Scientist: The target is an Hpt domain-containing protein from Oscillospiraceae.

Target sequence: MTTEELYRQIGGDYADTLRRLGSSERIQRFLSLFLREDSCRALADALREGRAEDAFRVAHSLKGMCLNLGLRALGAAADTMTEALRGGRIPPAADALYAEVKRAYDQVEAGTALLDTPN

Starting minibinder: DEEEALLRIYGDLKLFLLVTDDPELKEFMEDLVELIERPFSPESFKSPPPPHPPEFEEIEAKFEKYKEILLKIVDKFSQ

Backbone model:
């Protein structure tokens, strides 16, 4: 699977991301770095432990990385989580908001793993 | 807008820190991360945050100065 095919499957902004990063090889390197950051687990930990300020910072940084990587679905989920946390408390809908972040993150992770295999 | 530009810089810094071994570059980026994160401290949650930190133009200028070097470091990263 190509990087362009991955972005098509996840609804990402491949054209903008290619323009910004310059090559599909660089996009793939950034996707690998993004997955190593493991922001989704850090978010889950902060939410579970009631660390609302830490959860906000993780969600906000996740939104920023998604903006640069053209990850629209994950970025939108991160944005919704960020805004829900802006009040400084764990939102009542935290589990549902996290589930959407996790779902979108897992799509990116699964698709990135397929970049090493022929179609 | 300037808020989106700052968010893009923040996202880039988080990823660049994973691949940068030069201590001077790491410290530089960590200082920028701290400046960006400061408006999102517990005090910021008490009232609406400003649209961007007062140092936005300085942060942008510093980041742009090093951006090409940082992209070249990413290009050499093989995992």
């Amino acid at each position: 699977m190509t990087t362009e095919e991955l972005y098509r499957q996840i609804g990402g902004d491949y054209a903008d991301t290619l323009r910004r990063l310059g090559s599909s090889e660089r996009i793939q390197r950034f996707l690998s770095l993004f997955l190593r950051e493991d922001s989704c687990r850090a978010l889950a930990d902060a939410l579970r432990e009631g660390r609302a300020e830490d959860a906000f910072r993780v969600a906000h940084s996740l939104k920023g990385m998604c903006l640069n990587l053209g990850l629209r679905a994950l970025g939108a989920a991160a944005d919704t989580m960020t805004e829900a946390l802006r009040g400084g408390r764990i939102p009542p809908a935290a589990d549902a908001l996290y589930a959407e972040v996790k779902r979108a993150y897992d799509q990116v992770e699964a698709g990135t793993a397929l970049l090493d295999t022929p179609n | 807008d300037e808020e989106e530009a700052l968010l893009r810089i923040y996202g880039d810094l988080k990823l660049f820190l994973l691949v940068t071994d030069d201590p001077e570059l790491k410290e530089f980026m960590e200082d920028l991360v701290e400046l960006i994160e400061r408006p999102f401290s517990p005090e910021s949650f008490k009232s609406p945050p400003p649209p961007h930190p007062p140092e936005f133009e300085e942060i942008e200028a510093k980041f742009e100065k090093y951006k090409e070097i940082l992209l070249k470091i990413v290009d050499k990263f093989s995992q």

All structures and binding effects here are computed, not measured.

What does L15P do in the binder's first helix?

Colleague: It is expected to hurt severely. Leu15 rests against the target's Phe30, Leu33, Phe34 and Met65, while the mutant has no reliable placement. Proline probably both disrupts the helix and leaves that hydrophobic patch poorly covered.

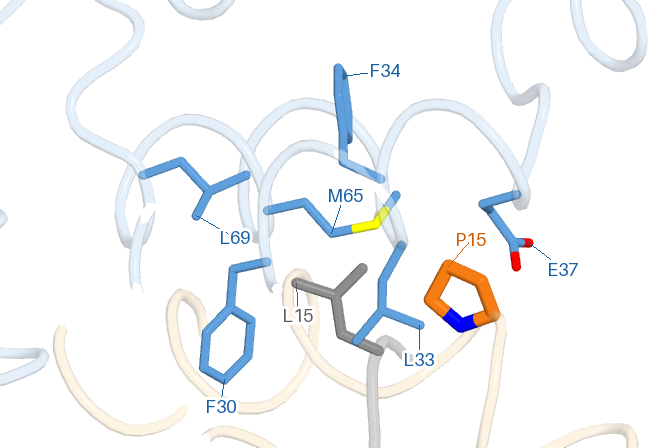
L15P overlaid on the earlier pose, with the old side chain gray, the new one orange and target residues blue, including Phe30, Leu33, Phe34 and Met65. The close-ups each come from a single predicted structure, whose polar contacts are dashed; the text counts only contacts that most of the models share.

Scientist: And Q79V, at the binder's C-terminus?

Colleague: That is predicted to boost binding, so it becomes the baseline. Gln79 hydrogen-bonds to target Ser32, whereas valine lies against both Ser32 and Arg29. Nonpolar contact may serve this tail better than an exposed hydrogen bond.

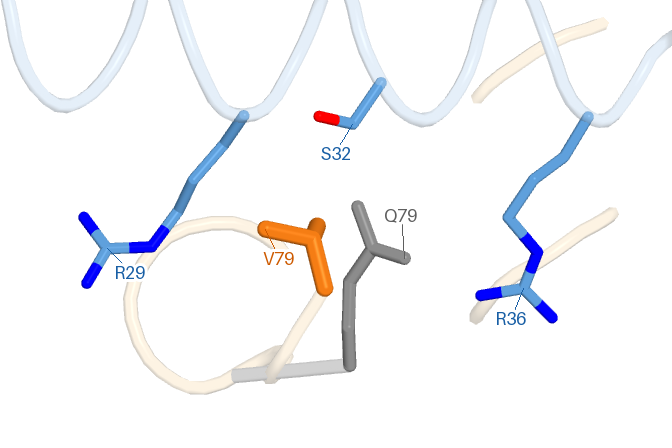
Q79V beside target Arg29, Ser32 and Arg36.

Scientist: What about L15P on this baseline?

Colleague: Again, it is predicted to diminish binding sharply. Leucine covers the same target patch, plus Glu37, and with proline no dependable complex emerges.

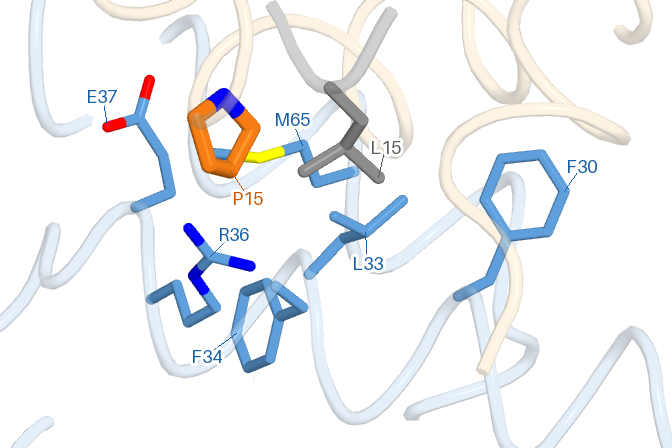
L15P overlaid on the earlier pose, near target Phe30, Leu33, Glu37 and Met65.

Scientist: How does R8T fare in the first helix?

Colleague: It is expected to hurt badly. Arg8 lies along target Leu67 and Asn68, hydrogen-bonding to both, despite the like charge of target Arg20 nearby. The mutant's position is uncertain; threonine may be too short to reach the Leu67 backbone.

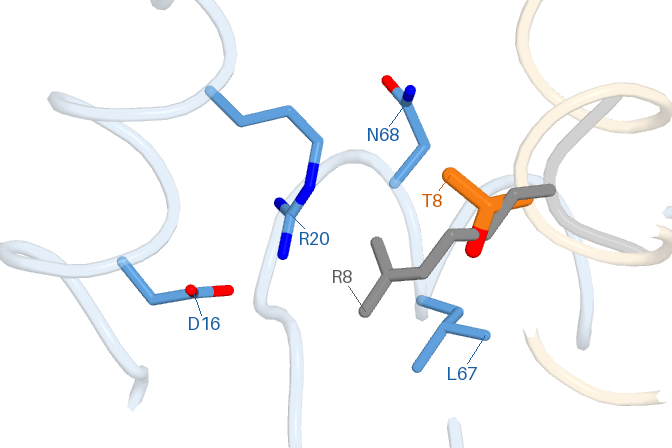
R8T with target Asp16, Arg20, Leu67 and Asn68.

Scientist: And K14M, further along that helix?

Colleague: This substitution is predicted to diminish binding greatly. Lys14 touches target Ser61, while methionine touches Met65 instead. Losing the positive charge near target Glu37 may matter, though the baseline shows no salt bridge there.

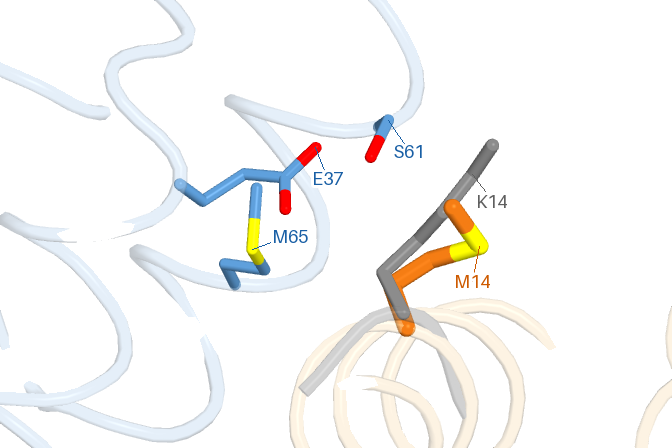
K14M near target Glu37, Ser61 and Met65.

Scientist: What happens with D12K, in the same helix?

Colleague: The charge reversal is expected to hurt a great deal. Asp12 hydrogen-bonds to target Asn68, and the lysine mutant cannot be placed with confidence. Repulsion from target Arg20 is a plausible cause.

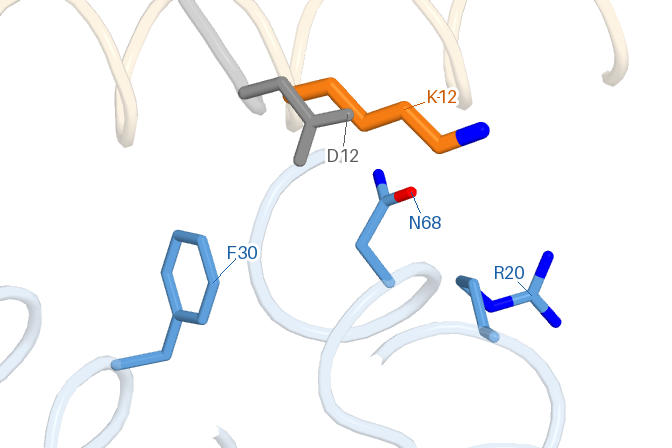
D12K with target Arg20, Phe30 and Asn68.

Scientist: What about L7T+L71F, in the first and third helices?

Colleague: The pair is expected to help and joins the baseline. Leu7 contacts target His60, Lys63 and Gly64; threonine gives up Gly64 but hydrogen-bonds to His60. Phe71 keeps leucine's contacts with target Arg26 and Phe30, and its larger ring also reaches Leu21. Binder Glu3 gains a salt bridge to target Arg86. Either substitution, or both, could be responsible.

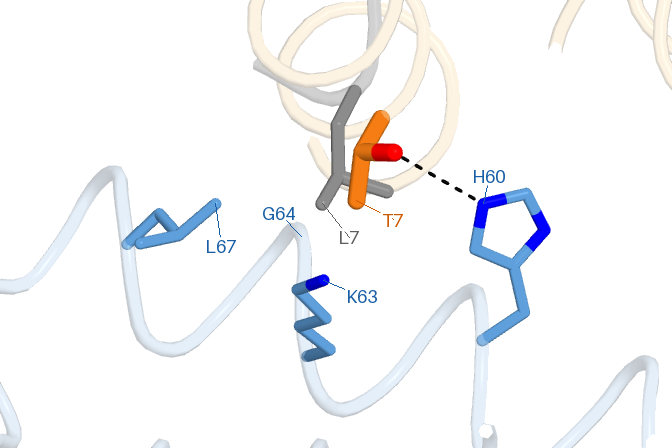
L7T beside target His60, Lys63, Gly64 and Leu67.

Scientist: And Y10L, in the first helix?

Colleague: It is predicted to boost binding and is carried forward. Leucine meets target His60 and Ser61 just as tyrosine does. Its smaller size may let the second helix settle closer, since binder Glu34 gains a salt bridge to target Arg57 and binder Glu37 a hydrogen bond to His60.

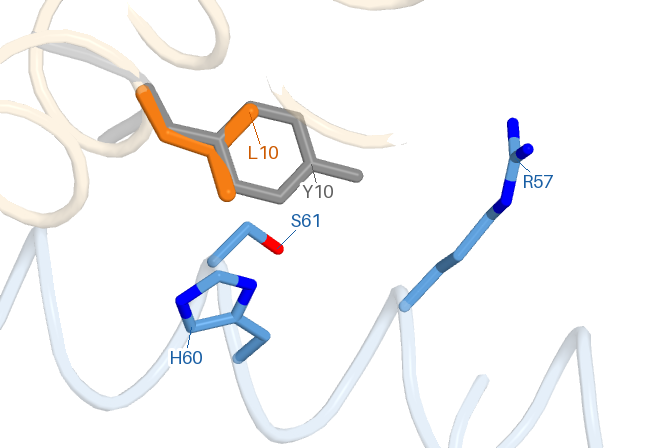
Y10L with target Arg57, His60 and Ser61.

Scientist: What does K14N do?

Colleague: Asparagine is expected to hurt. It hydrogen-bonds to target Ser61 but loses the packing that lysine now makes with Ser61 and Met65. Taken with the methionine mutant, this suggests that both length and charge count.

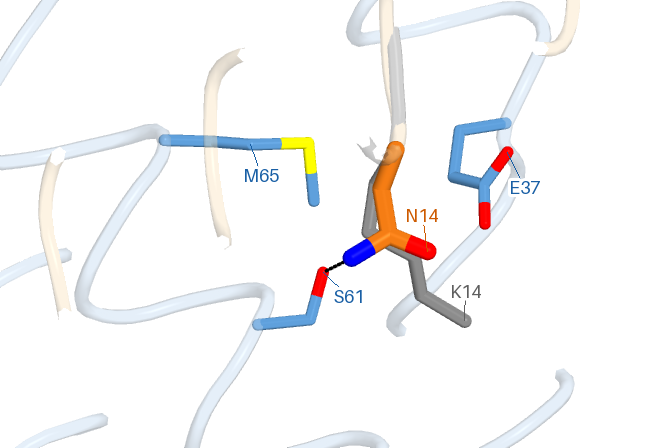
K14N near target Glu37, Ser61 and Met65.

Scientist: How about R8Y+L15M?

Colleague: Together they are predicted to diminish binding steeply. Tyr8 lies against target Arg20, Leu67 and Asn68 without arginine's side-chain hydrogen bonds. Met15 retains target Phe30 and Met65 but loses Leu33, Phe34 and Glu37. Either loss could contribute.

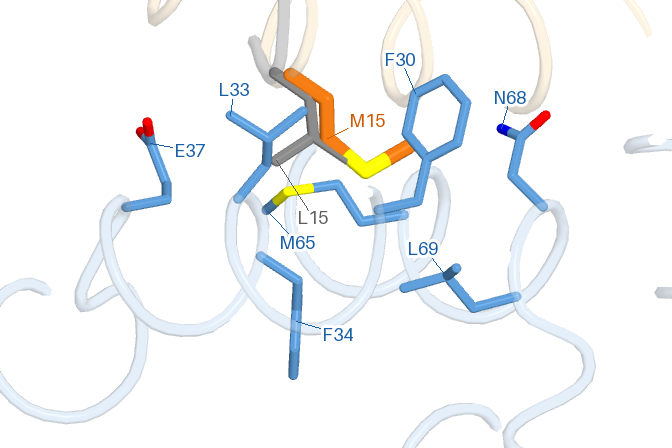
L15M among target Phe30, Leu33, Phe34 and Met65.

Scientist: And E4R, near the start of the first helix?

Colleague: That one is expected to hurt. Glu4 only grazes target Leu67, and arginine makes fuller contact. Elsewhere, binder Glu37 loses its hydrogen bond to target His60, but the contacts offer no clear explanation.

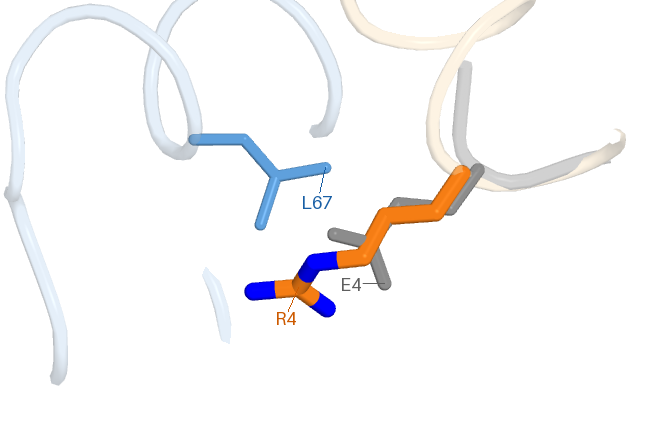
E4R beside target Leu67.

Scientist: What comes of R8N+K14Y?

Colleague: It is predicted to diminish binding drastically. In the baseline, Arg8 holds target Leu67 and Asn68, and Lys14 meets target Ser61 and Met65. Replacing both long, positive side chains leaves no trustworthy bound arrangement, and their effects cannot be separated.

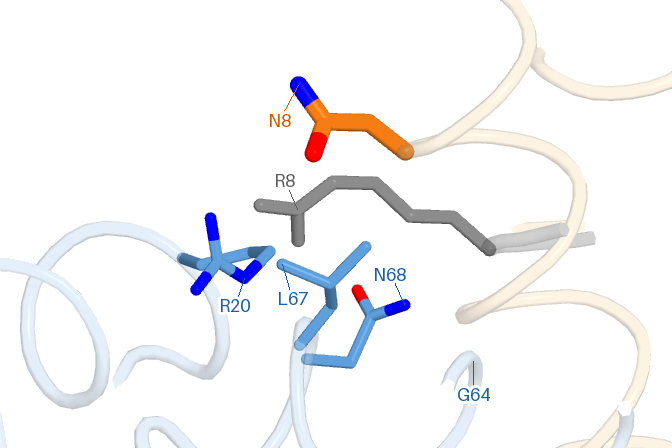
R8N with target Arg20, Gly64, Leu67 and Asn68.

Scientist: And V19I+F71Y, in the first and third helices?

Colleague: Predicted binding is about unchanged, so the baseline stays. Ile19 touches target Leu33 as valine does. Tyr71 keeps target Arg26 and Phe30 but loses Leu21, while binder Lys14 gains a salt bridge to target Glu37. These conservative substitutions seem tolerated together.

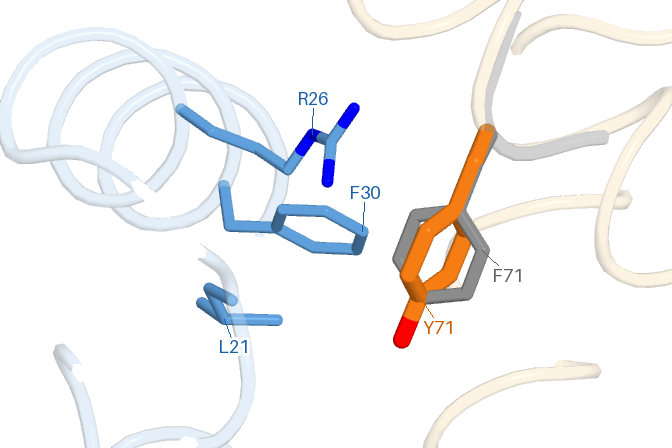
F71Y near target Leu21, Arg26 and Phe30.

Scientist: What about R8M+L15P?

Colleague: This combination is expected to hurt heavily, and no convincing complex appears. Methionine cannot reproduce arginine's side-chain hydrogen bonds to target Leu67 and Asn68, and proline removes leucine from the patch around target Phe30. The earlier mutants suggest proline alone could account for it.

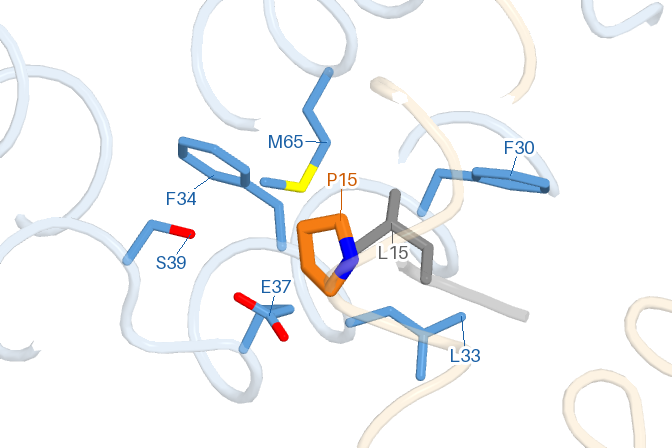
L15P overlaid on the earlier pose, with target Phe30, Leu33, Phe34 and Met65.

Scientist: How does D31E fare in the second helix?

Colleague: It is expected to make little difference and is not kept. Neither acidic side chain makes lasting contact with the target.

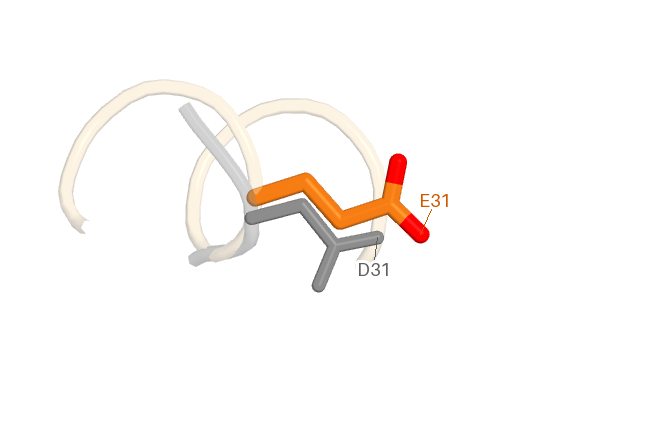
D31E, with no target residue close enough to draw.

Scientist: And L15P alone on the current baseline?

Colleague: Proline is once more predicted to diminish binding severely. Leu15 still sits among target Phe30, Leu33, Phe34, Glu37 and Met65, and the mutant finds no reliable position. Gains elsewhere apparently cannot compensate.

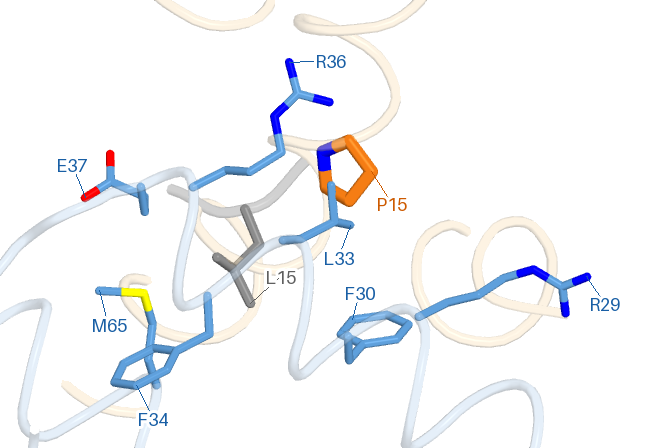
L15P overlaid on the earlier pose, beside target Phe30, Leu33, Phe34, Glu37 and Met65.

Scientist: What does L15W+E34R do?

Colleague: It is expected to hurt greatly. Trp15 keeps leucine's hydrophobic partners and trades target Glu37 for Leu69, but binder Phe16 loses target Phe30, perhaps through crowding. In the second helix, Arg34 forfeits glutamate's salt bridge to target Arg57 and has no stable contact. Bulk, charge reversal or both may be responsible.

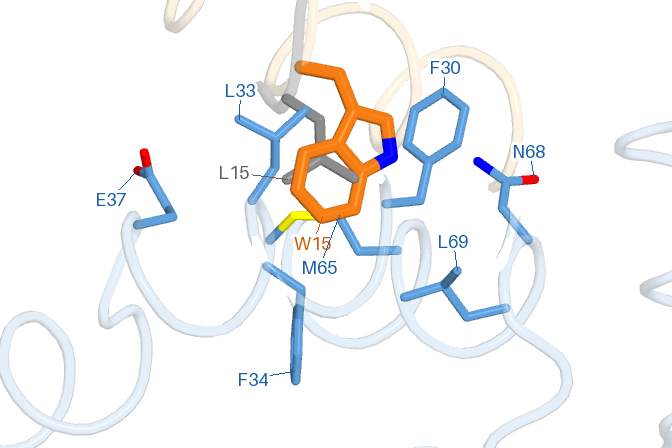
L15W among target Phe30, Leu33, Phe34, Met65 and Leu69.

Scientist: And L10A+D12Q?

Colleague: These are predicted to diminish binding substantially. Ala10 loses leucine's contacts with target His60 and Ser61, presumably being too short. Gln12 hydrogen-bonds to target Asn68 as aspartate does and also leans against it, while binder Arg8 loses a hydrogen bond to that residue. Neither substitution can be singled out.

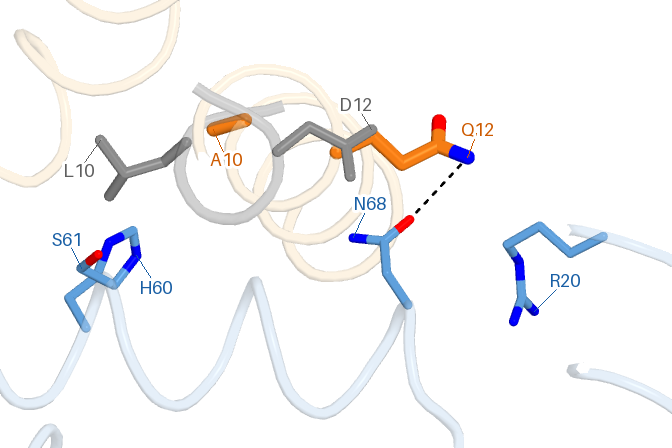
L10A+D12Q with target Arg20, His60, Ser61 and Asn68.

Scientist: What about D12F+F45E?

Colleague: The pair is predicted to boost binding and becomes the baseline. Phe12 exchanges aspartate's hydrogen bond for packing against target Arg20, Leu21, Phe30 and Asn68. Binder position 45, in a loop, has no persistent contact before or after. The ring plausibly extends the hydrophobic interface, although its effect is not isolated.

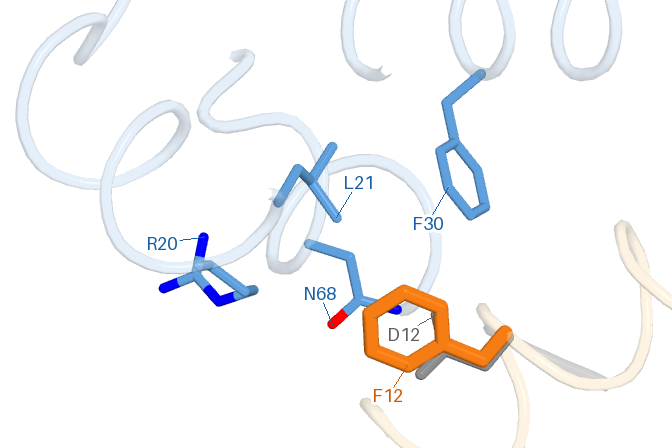
D12F with target Arg20, Leu21, Phe30 and Asn68.

Scientist: Which design is best overall?

Colleague: The one carrying L7T+Y10L+D12F+F45E+L71F+Q79V. It is predicted to bind far better than the start, with a confidently modelled interface.

Final sequence: DEEEALTRILGFLKLFLLVTDDPELKEFMEDLVELIERPFSPESEKSPPPPHPPEFEEIEAKFEKYKEILFKIVDKFSV

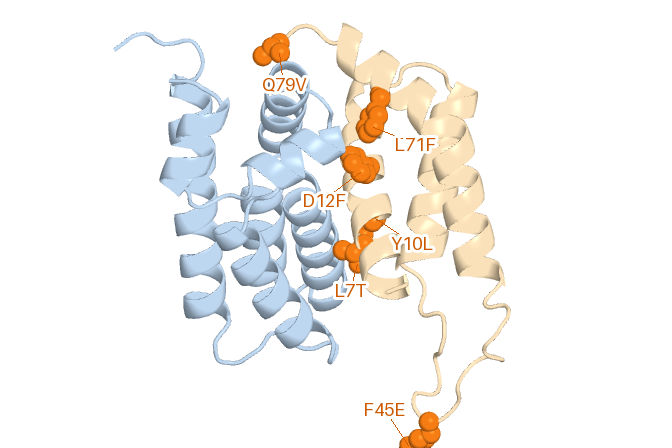
The final complex, with the target pale blue, the binder pale orange and side chains that differ from the start as orange spheres.

Scientist: So what does this target want from a binder?

Colleague: The predictions favor a first helix that covers the hydrophobic patch around target Phe30, Leu33 and Met65. Binder Leu15 is central, supported by Phe16, Leu18 and Val19. They also favor long, positive side chains at binder positions 8 and 14: arginine to hydrogen-bond with the target's Leu67 backbone, and lysine beside target Ser61. At binder position 10, leucine suits target His60 and Ser61 better than tyrosine does.

The favored design also has a small polar Thr7 bonding to target His60, and aromatic Phe12 and Phe71 against target Phe30, though each comes from a paired substitution. At the edges, acidic binder residues 3, 34 and 75 pair with target Arg86, Arg57 and Arg26, and a small nonpolar Val79 meets target Arg29.

In the binder, the predictions argue against proline at 15, threonine at 8, lysine at 12, methionine or asparagine at 14, and arginine at 4. Methionine or tryptophan at 15, alanine at 10 and arginine at 34 are also suspect, though only from combined mutants.